Interviewer: A histidine on a strand of the target sits amid this binding site. The target is preprotein translocase subunit SecA from Bacillaceae, possibly just one domain of it, and the binder is a nanobody.

The target sequence: MIVVHYIEKNVELLNQLLKNVPNEGDVIHIKGRKGTVLNVNPVNDKHVNVIVELEVIKKVQILAKDDKKRRR

The starting nanobody: QVQLQESGGGLVQPGGSLTLSCAASGYTEDISYFGWFRQAPGKENEGVAAIIVGDGSTTYADSVKGRFTISRDNAKDTVYLRMNSLKPEDTAIYYCASSHVFIVSRMEFEYWGQGTQVTVSS

Predicted structure:
């Protein structure tokens, strides 16, 4: 079992205990956000840092589009 | 810590329907995913359905697609599996699972319920 630390922009979002370490390119979901694994960096034989890229901006733009369509 | 409690299992005839429930309690704030798994006698766990807390999107195993529906009550950390057109092959112990992180390429979850038996027999 390996502790996987999920990191976005140098900030740890959370960690979890897994049998298998995530792979680069895996599609993931963390705290309700979708993203991908960018890098998998072992720290030691029990800890791995997984760098992720998560969707951040789209909800604001989508809401703006919906407001424009629903302006009545 | 997250605790999961399944309910709703039972015996049904082929073609019948059941709805399973899964109530989550404990540290549920950051849960990203709920899923349903099943284990038939002599087989490994099989992922059945999953739902994303954030946007409500769902995924299904091919073997149940079109017959099963996963849903979630946002007000109460409770997840449902509506099973229609049940077949003998659906006979299994059904487990609720949840996780703060979900990896789409694999069905691996942090927290598991105790299971509820579903038996489909003629």

How do they meet?

Designer: Every structure and outcome here is a model's prediction, not an experimental finding. Numbering runs sequentially along each chain, without an antibody scheme. The histidine is target H29, touched by binder I52 and F102. CDR3 supplies most of the interface, pairing its backbone with that strand, while CDR1 reaches target K31. Each step starts from the best design so far, the reference.

Interviewer: What does R106L do in CDR3?

Designer: It is predicted to be neutral, so the reference stays. Arginine touches target N20 and hydrogen-bonds to the backbone of N20 and V21. Leucine trades those bonds for contact with P22, apparently an even exchange.

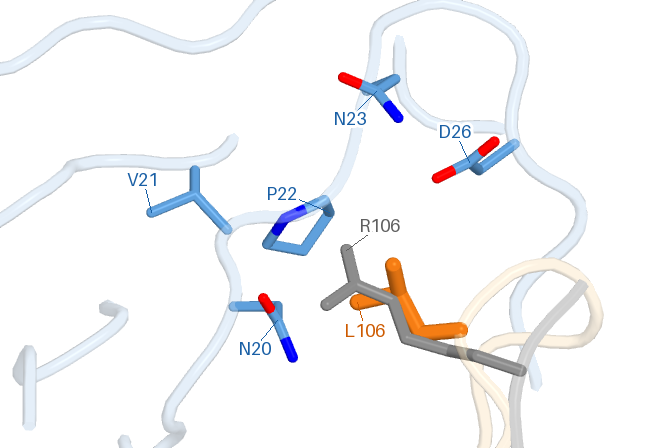
R106L beside target N20, V21 and P22, with the old side chain gray, the new one orange and target residues blue. Dashes in these pictures mark polar contacts in a single prediction; the description keeps to bonds found in a majority of the models.

Interviewer: And V101W, in the same loop?

Designer: That replacement is computed to be unfavorable. Valine nestles among target Y6, L14, Q16 and I30. Tryptophan yields no reliable pose, so crowding of this largely nonpolar patch is only an inference.

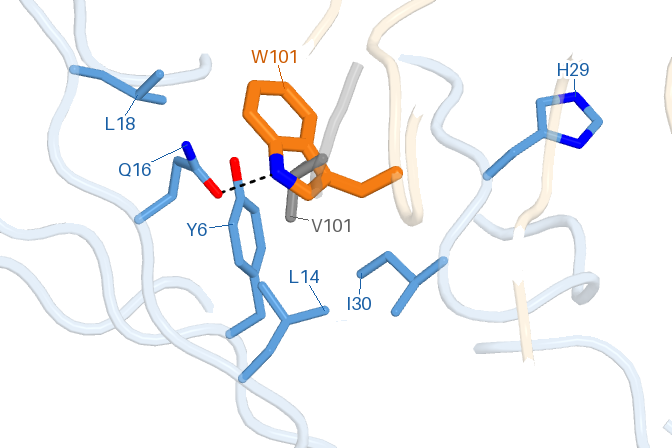
V101W with target Y6, L14, Q16 and I30.

Interviewer: What about V101T?

Designer: It scores below the reference, and the binding arrangement becomes uncertain. Threonine has nearly valine's shape but swaps a methyl for a hydroxyl, suggesting that nonpolar character matters here as well as size.

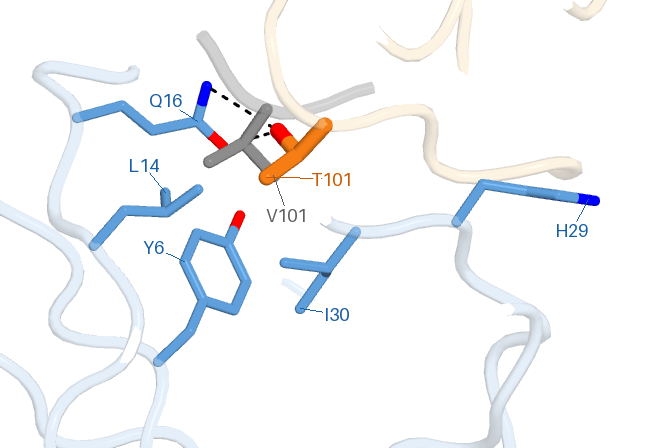
V101T among target Y6, L14, Q16 and I30.

Interviewer: How does I103K fare, further along CDR3?

Designer: It is predicted to destabilize the complex. Isoleucine rests against target P22, D26 and I28, whereas the lysine variant cannot be placed confidently. Even with D26 nearby, a charge probably substitutes poorly for that packing.

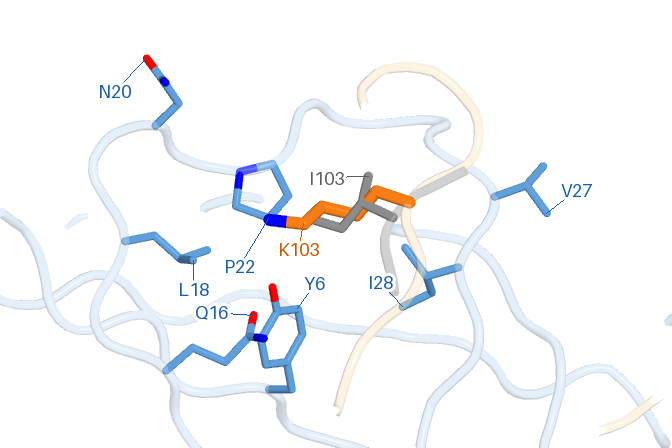
I103K near target P22, V27 and I28.

Interviewer: What happens with Y33H+V101S, spanning CDR1 and CDR3?

Designer: The pair is predicted to be deleterious and is dropped. Binder Y33 has no stable target contact beforehand, and no dependable pose emerges afterward. Losing valine's nonpolar packing would fit the threonine result, but this step cannot separate the two replacements.

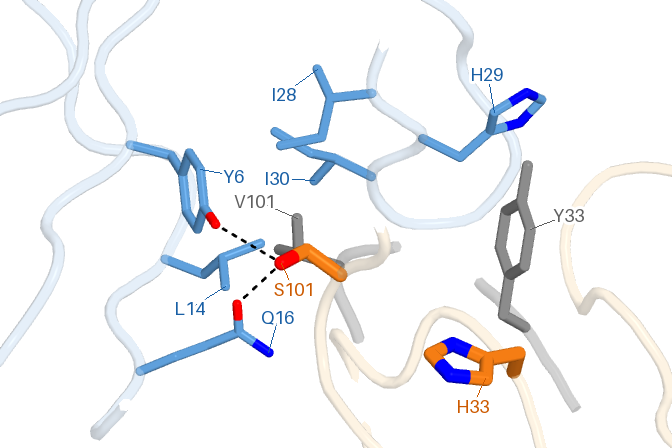
Y33H+V101S with target Y6, L14, Q16 and I30.

Interviewer: And E108Q in CDR3?

Designer: It scores about level with the reference, which keeps glutamate. That residue touches target L18 and hydrogen-bonds to the backbone of K19. The glutamine variant has no trustworthy pose, so whether these contacts survive removal of the charge is unclear.

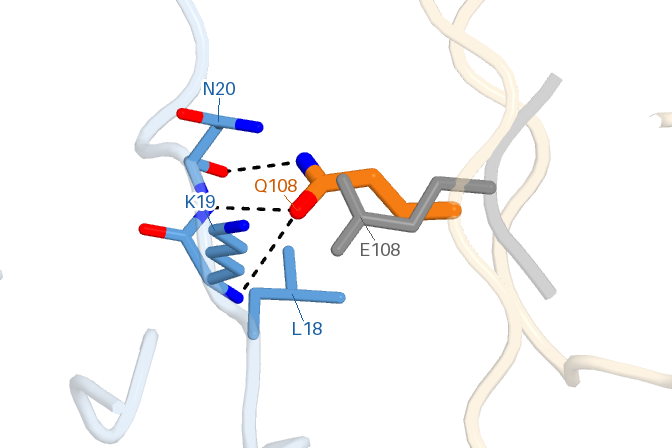
E108Q beside target L18, K19 and N20.

Interviewer: What does V104P do within CDR3?

Designer: It is computed to be strongly favorable and becomes the reference. Valine touches target V27 and shares a backbone hydrogen bond with it. Proline, lacking an amide hydrogen, loses that bond but contacts both V27 and H29. Binder V101 also gains target I28, while binder E108 adds packing against K19 and a hydrogen bond to N20. The ring may hold the loop in a shape that suits the site.

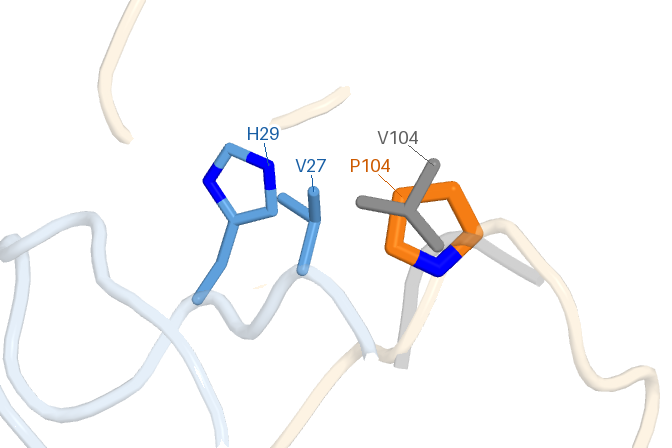
V104P with target V27 and H29.

Interviewer: How does R106L behave on this background?

Designer: Again it is predicted to be neutral, and arginine stays. Leucine keeps contact with target N20 and adds P22, but gives up the hydrogen bond to the V21 backbone.

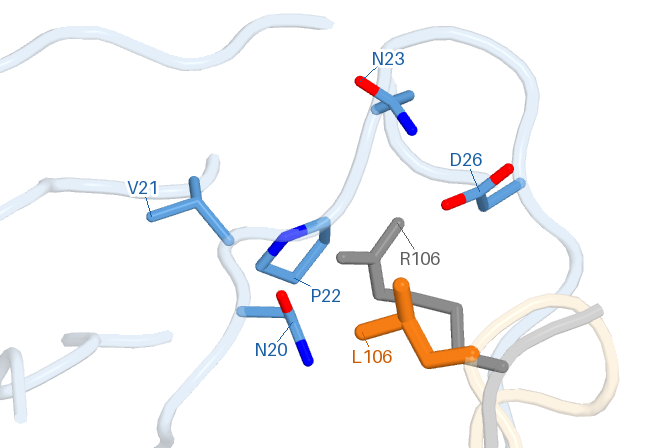
R106L alongside target N20, V21 and P22.

Interviewer: What about I103F?

Designer: This scores below the reference. Phenylalanine retains target P22, D26 and I28 and also reaches Y6, but binder S105 loses its hydrogen bond to D26. The larger ring may displace its neighbors, at a cost the extra packing does not repay.

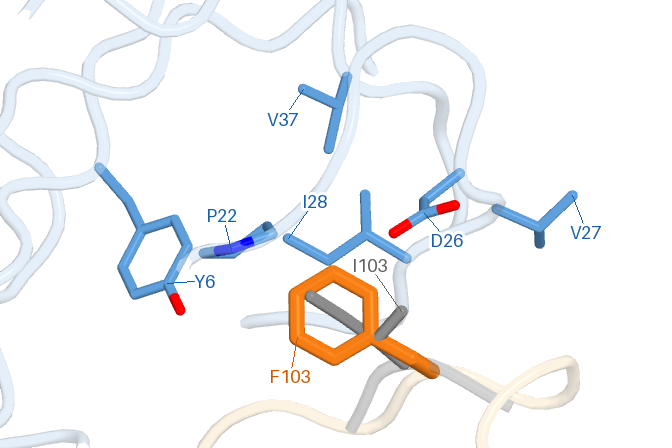
I103F among target Y6, P22, D26 and I28.

Interviewer: And G54L, in CDR2?

Designer: It is predicted to be beneficial and is carried forward. Glycine makes no lasting contact, whereas leucine reaches target H29, G32 and K34. Covering that surface seems to outweigh the losses: binder I52 and P104 leave H29, and binder E108 stops packing against K19.

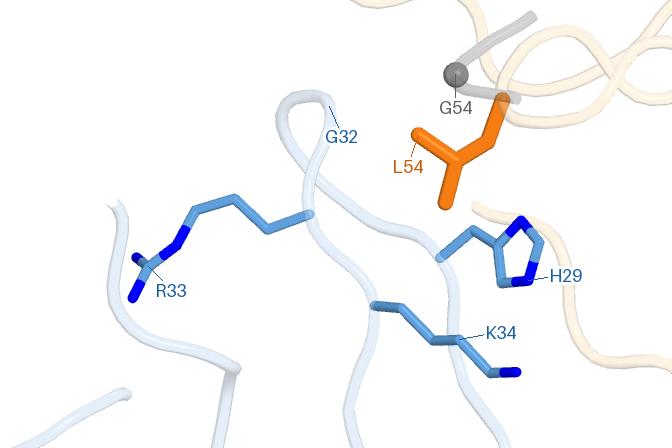
G54L beside target H29, G32 and K34.

Interviewer: What comes of H100D in CDR3?

Designer: It is predicted to stabilize the complex and joins the reference. Histidine only grazes target L14, Q16, H29, I30 and K31. Aspartate brushes the same residues except K31, and binder V101 loses L14. These contacts do not explain the gain.

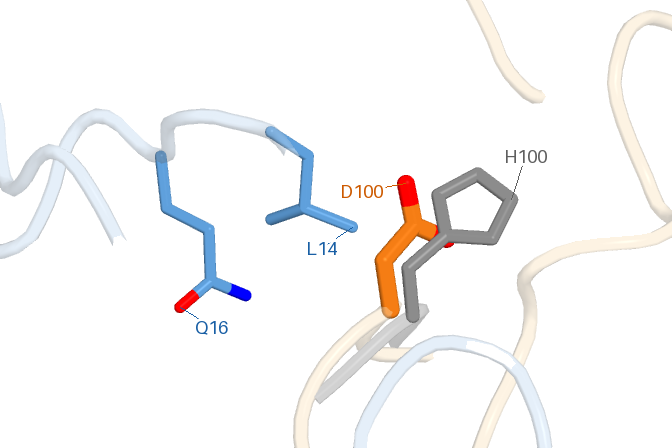
H100D near target L14 and Q16.

Interviewer: And F102Y, nearby?

Designer: The prediction is neutral, so phenylalanine remains. Both residues lie against target H29 and form a backbone hydrogen bond with it, leaving the added hydroxyl no evident role.

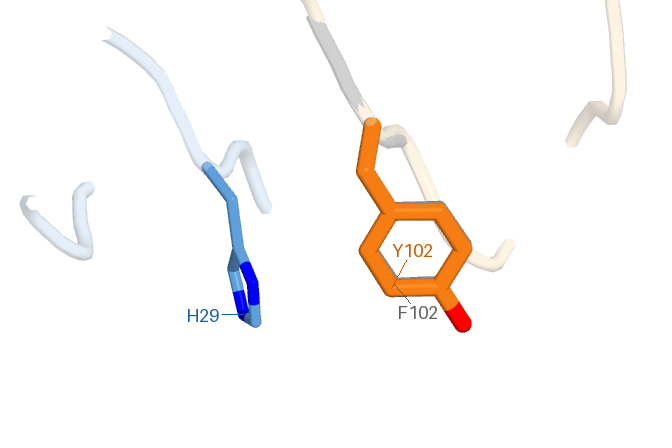
F102Y with target H29.

Interviewer: How does V101Y fare?

Designer: It scores far below the reference. Valine here contacts target Y6, Q16, I28 and I30, while tyrosine gives no credible pose. As with tryptophan, the ring is probably too large for the space.

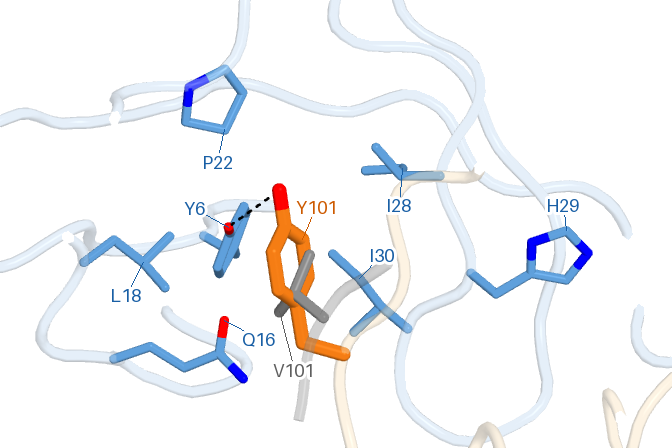
V101Y among target Y6, Q16, I28 and I30.

Interviewer: What about S32N+S99T, in CDR1 and CDR3?

Designer: Together they are computed to be unfavorable. Binder S32 hydrogen-bonds to the backbone of target H29, whereas asparagine merely skims K31 and G32. Threonine preserves the bond from position 99 to target Q16. Binder Y33 and V101 gain contacts, but binder D30 loses its packing and salt bridge with K31, and L54 leaves H29. A shifted CDR1 is plausible, though neither replacement is isolated.

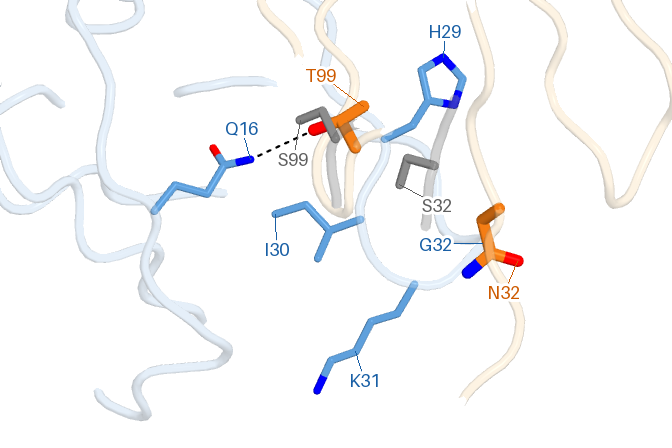
S32N+S99T with target Q16, H29, K31 and G32.

Interviewer: And S32L alone?

Designer: It is predicted to be strongly deleterious, so serine stays. Leucine leans on target K31 but cannot make serine's side-chain hydrogen bond. Again binder D30 loses K31 and L54 loses H29, despite new contacts from binder Y33, V101 and P104. Both steps suggest that a larger residue at 32 disrupts the neighboring salt bridge.

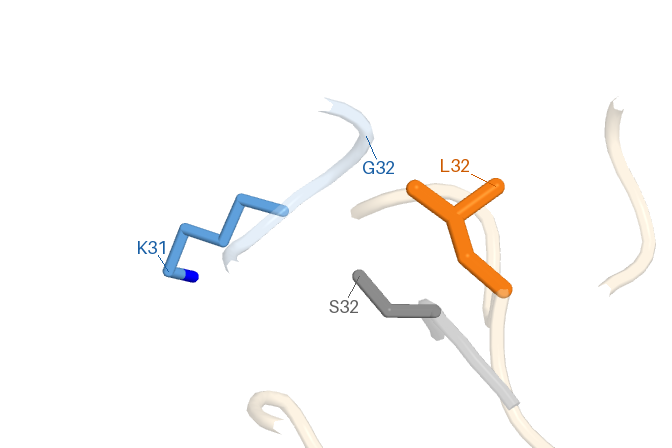
S32L near target K31 and G32, with the old binder laid onto the new pose.

Interviewer: What does Y33A+R106L do?

Designer: The pair scores above the reference and replaces it. Neither tyrosine nor alanine at 33 holds a steady target contact, and leucine at 106 touches target N20 and P22, as arginine does by now. Binder S32 shifts its hydrogen bonding from the backbone of target H29 to that of K31 and G32, while packing against H29. Binder L54 loses H29, and S99 loses its bond to Q16. The earlier neutrality of R106L hints that alanine lets CDR1 settle, but Y33A never appears alone, so the credit belongs to the pair.

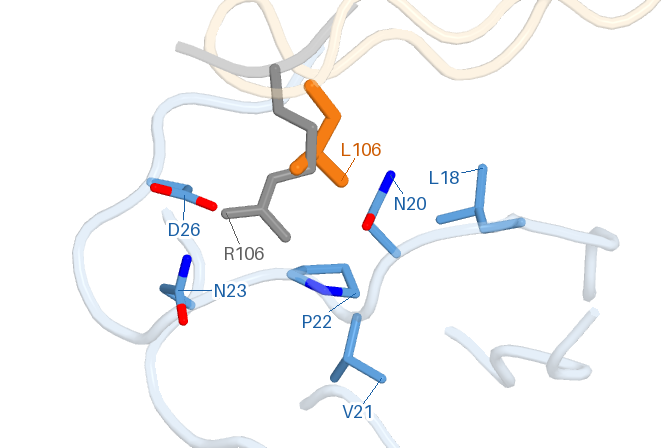
R106L near target N20, V21 and P22.

Interviewer: Which design comes out best overall?

Designer: The one carrying Y33A+G54L+H100D+V104P+R106L, which scores far above the start and has a confidently predicted interface.

Its sequence: QVQLQESGGGLVQPGGSLTLSCAASGYTEDISAFGWFRQAPGKENEGVAAIIVLDGSTTYADSVKGRFTISRDNAKDTVYLRMNSLKPEDTAIYYCASSDVFIPSLMEFEYWGQGTQVTVSS

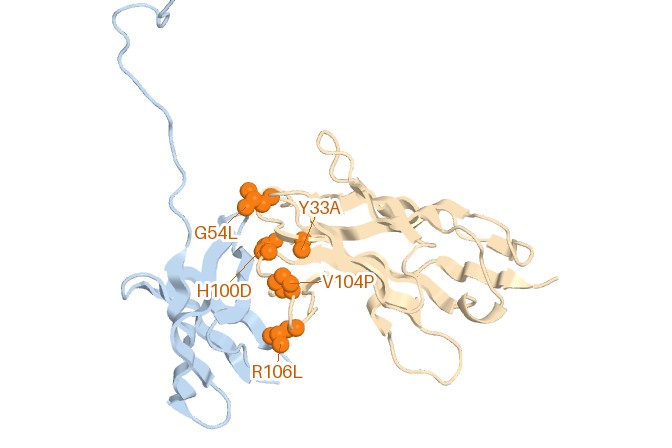
The whole final complex, with the target pale blue, the binder pale orange and side chains that differ from the start as orange spheres.

Interviewer: What does this target want from a binder?

Designer: The predictions favor a CDR3 lying along the target's H29 strand, with backbone bonds from binder F102 to H29 and, in the final model, from D100 to K31. They favor compact nonpolar side chains: V101 against target Y6, L14, Q16, I28 and I30, I103 against P22, D26 and I28, and P104 over V27 and H29. Binder S105 and E108 add hydrogen bonds to target D26 and the K19–N20 loop.

Outside CDR3, they favor leucine at 54, a small hydrogen-bonding serine at 32, and binder D30 paired with target K31. Alanine at 33 is favored in combination with leucine at 106. Position 106 otherwise accepts arginine or leucine, and 102 phenylalanine or tyrosine. The predictions argue against aromatic or polar residues at 101, lysine or phenylalanine at 103, and added bulk at 32.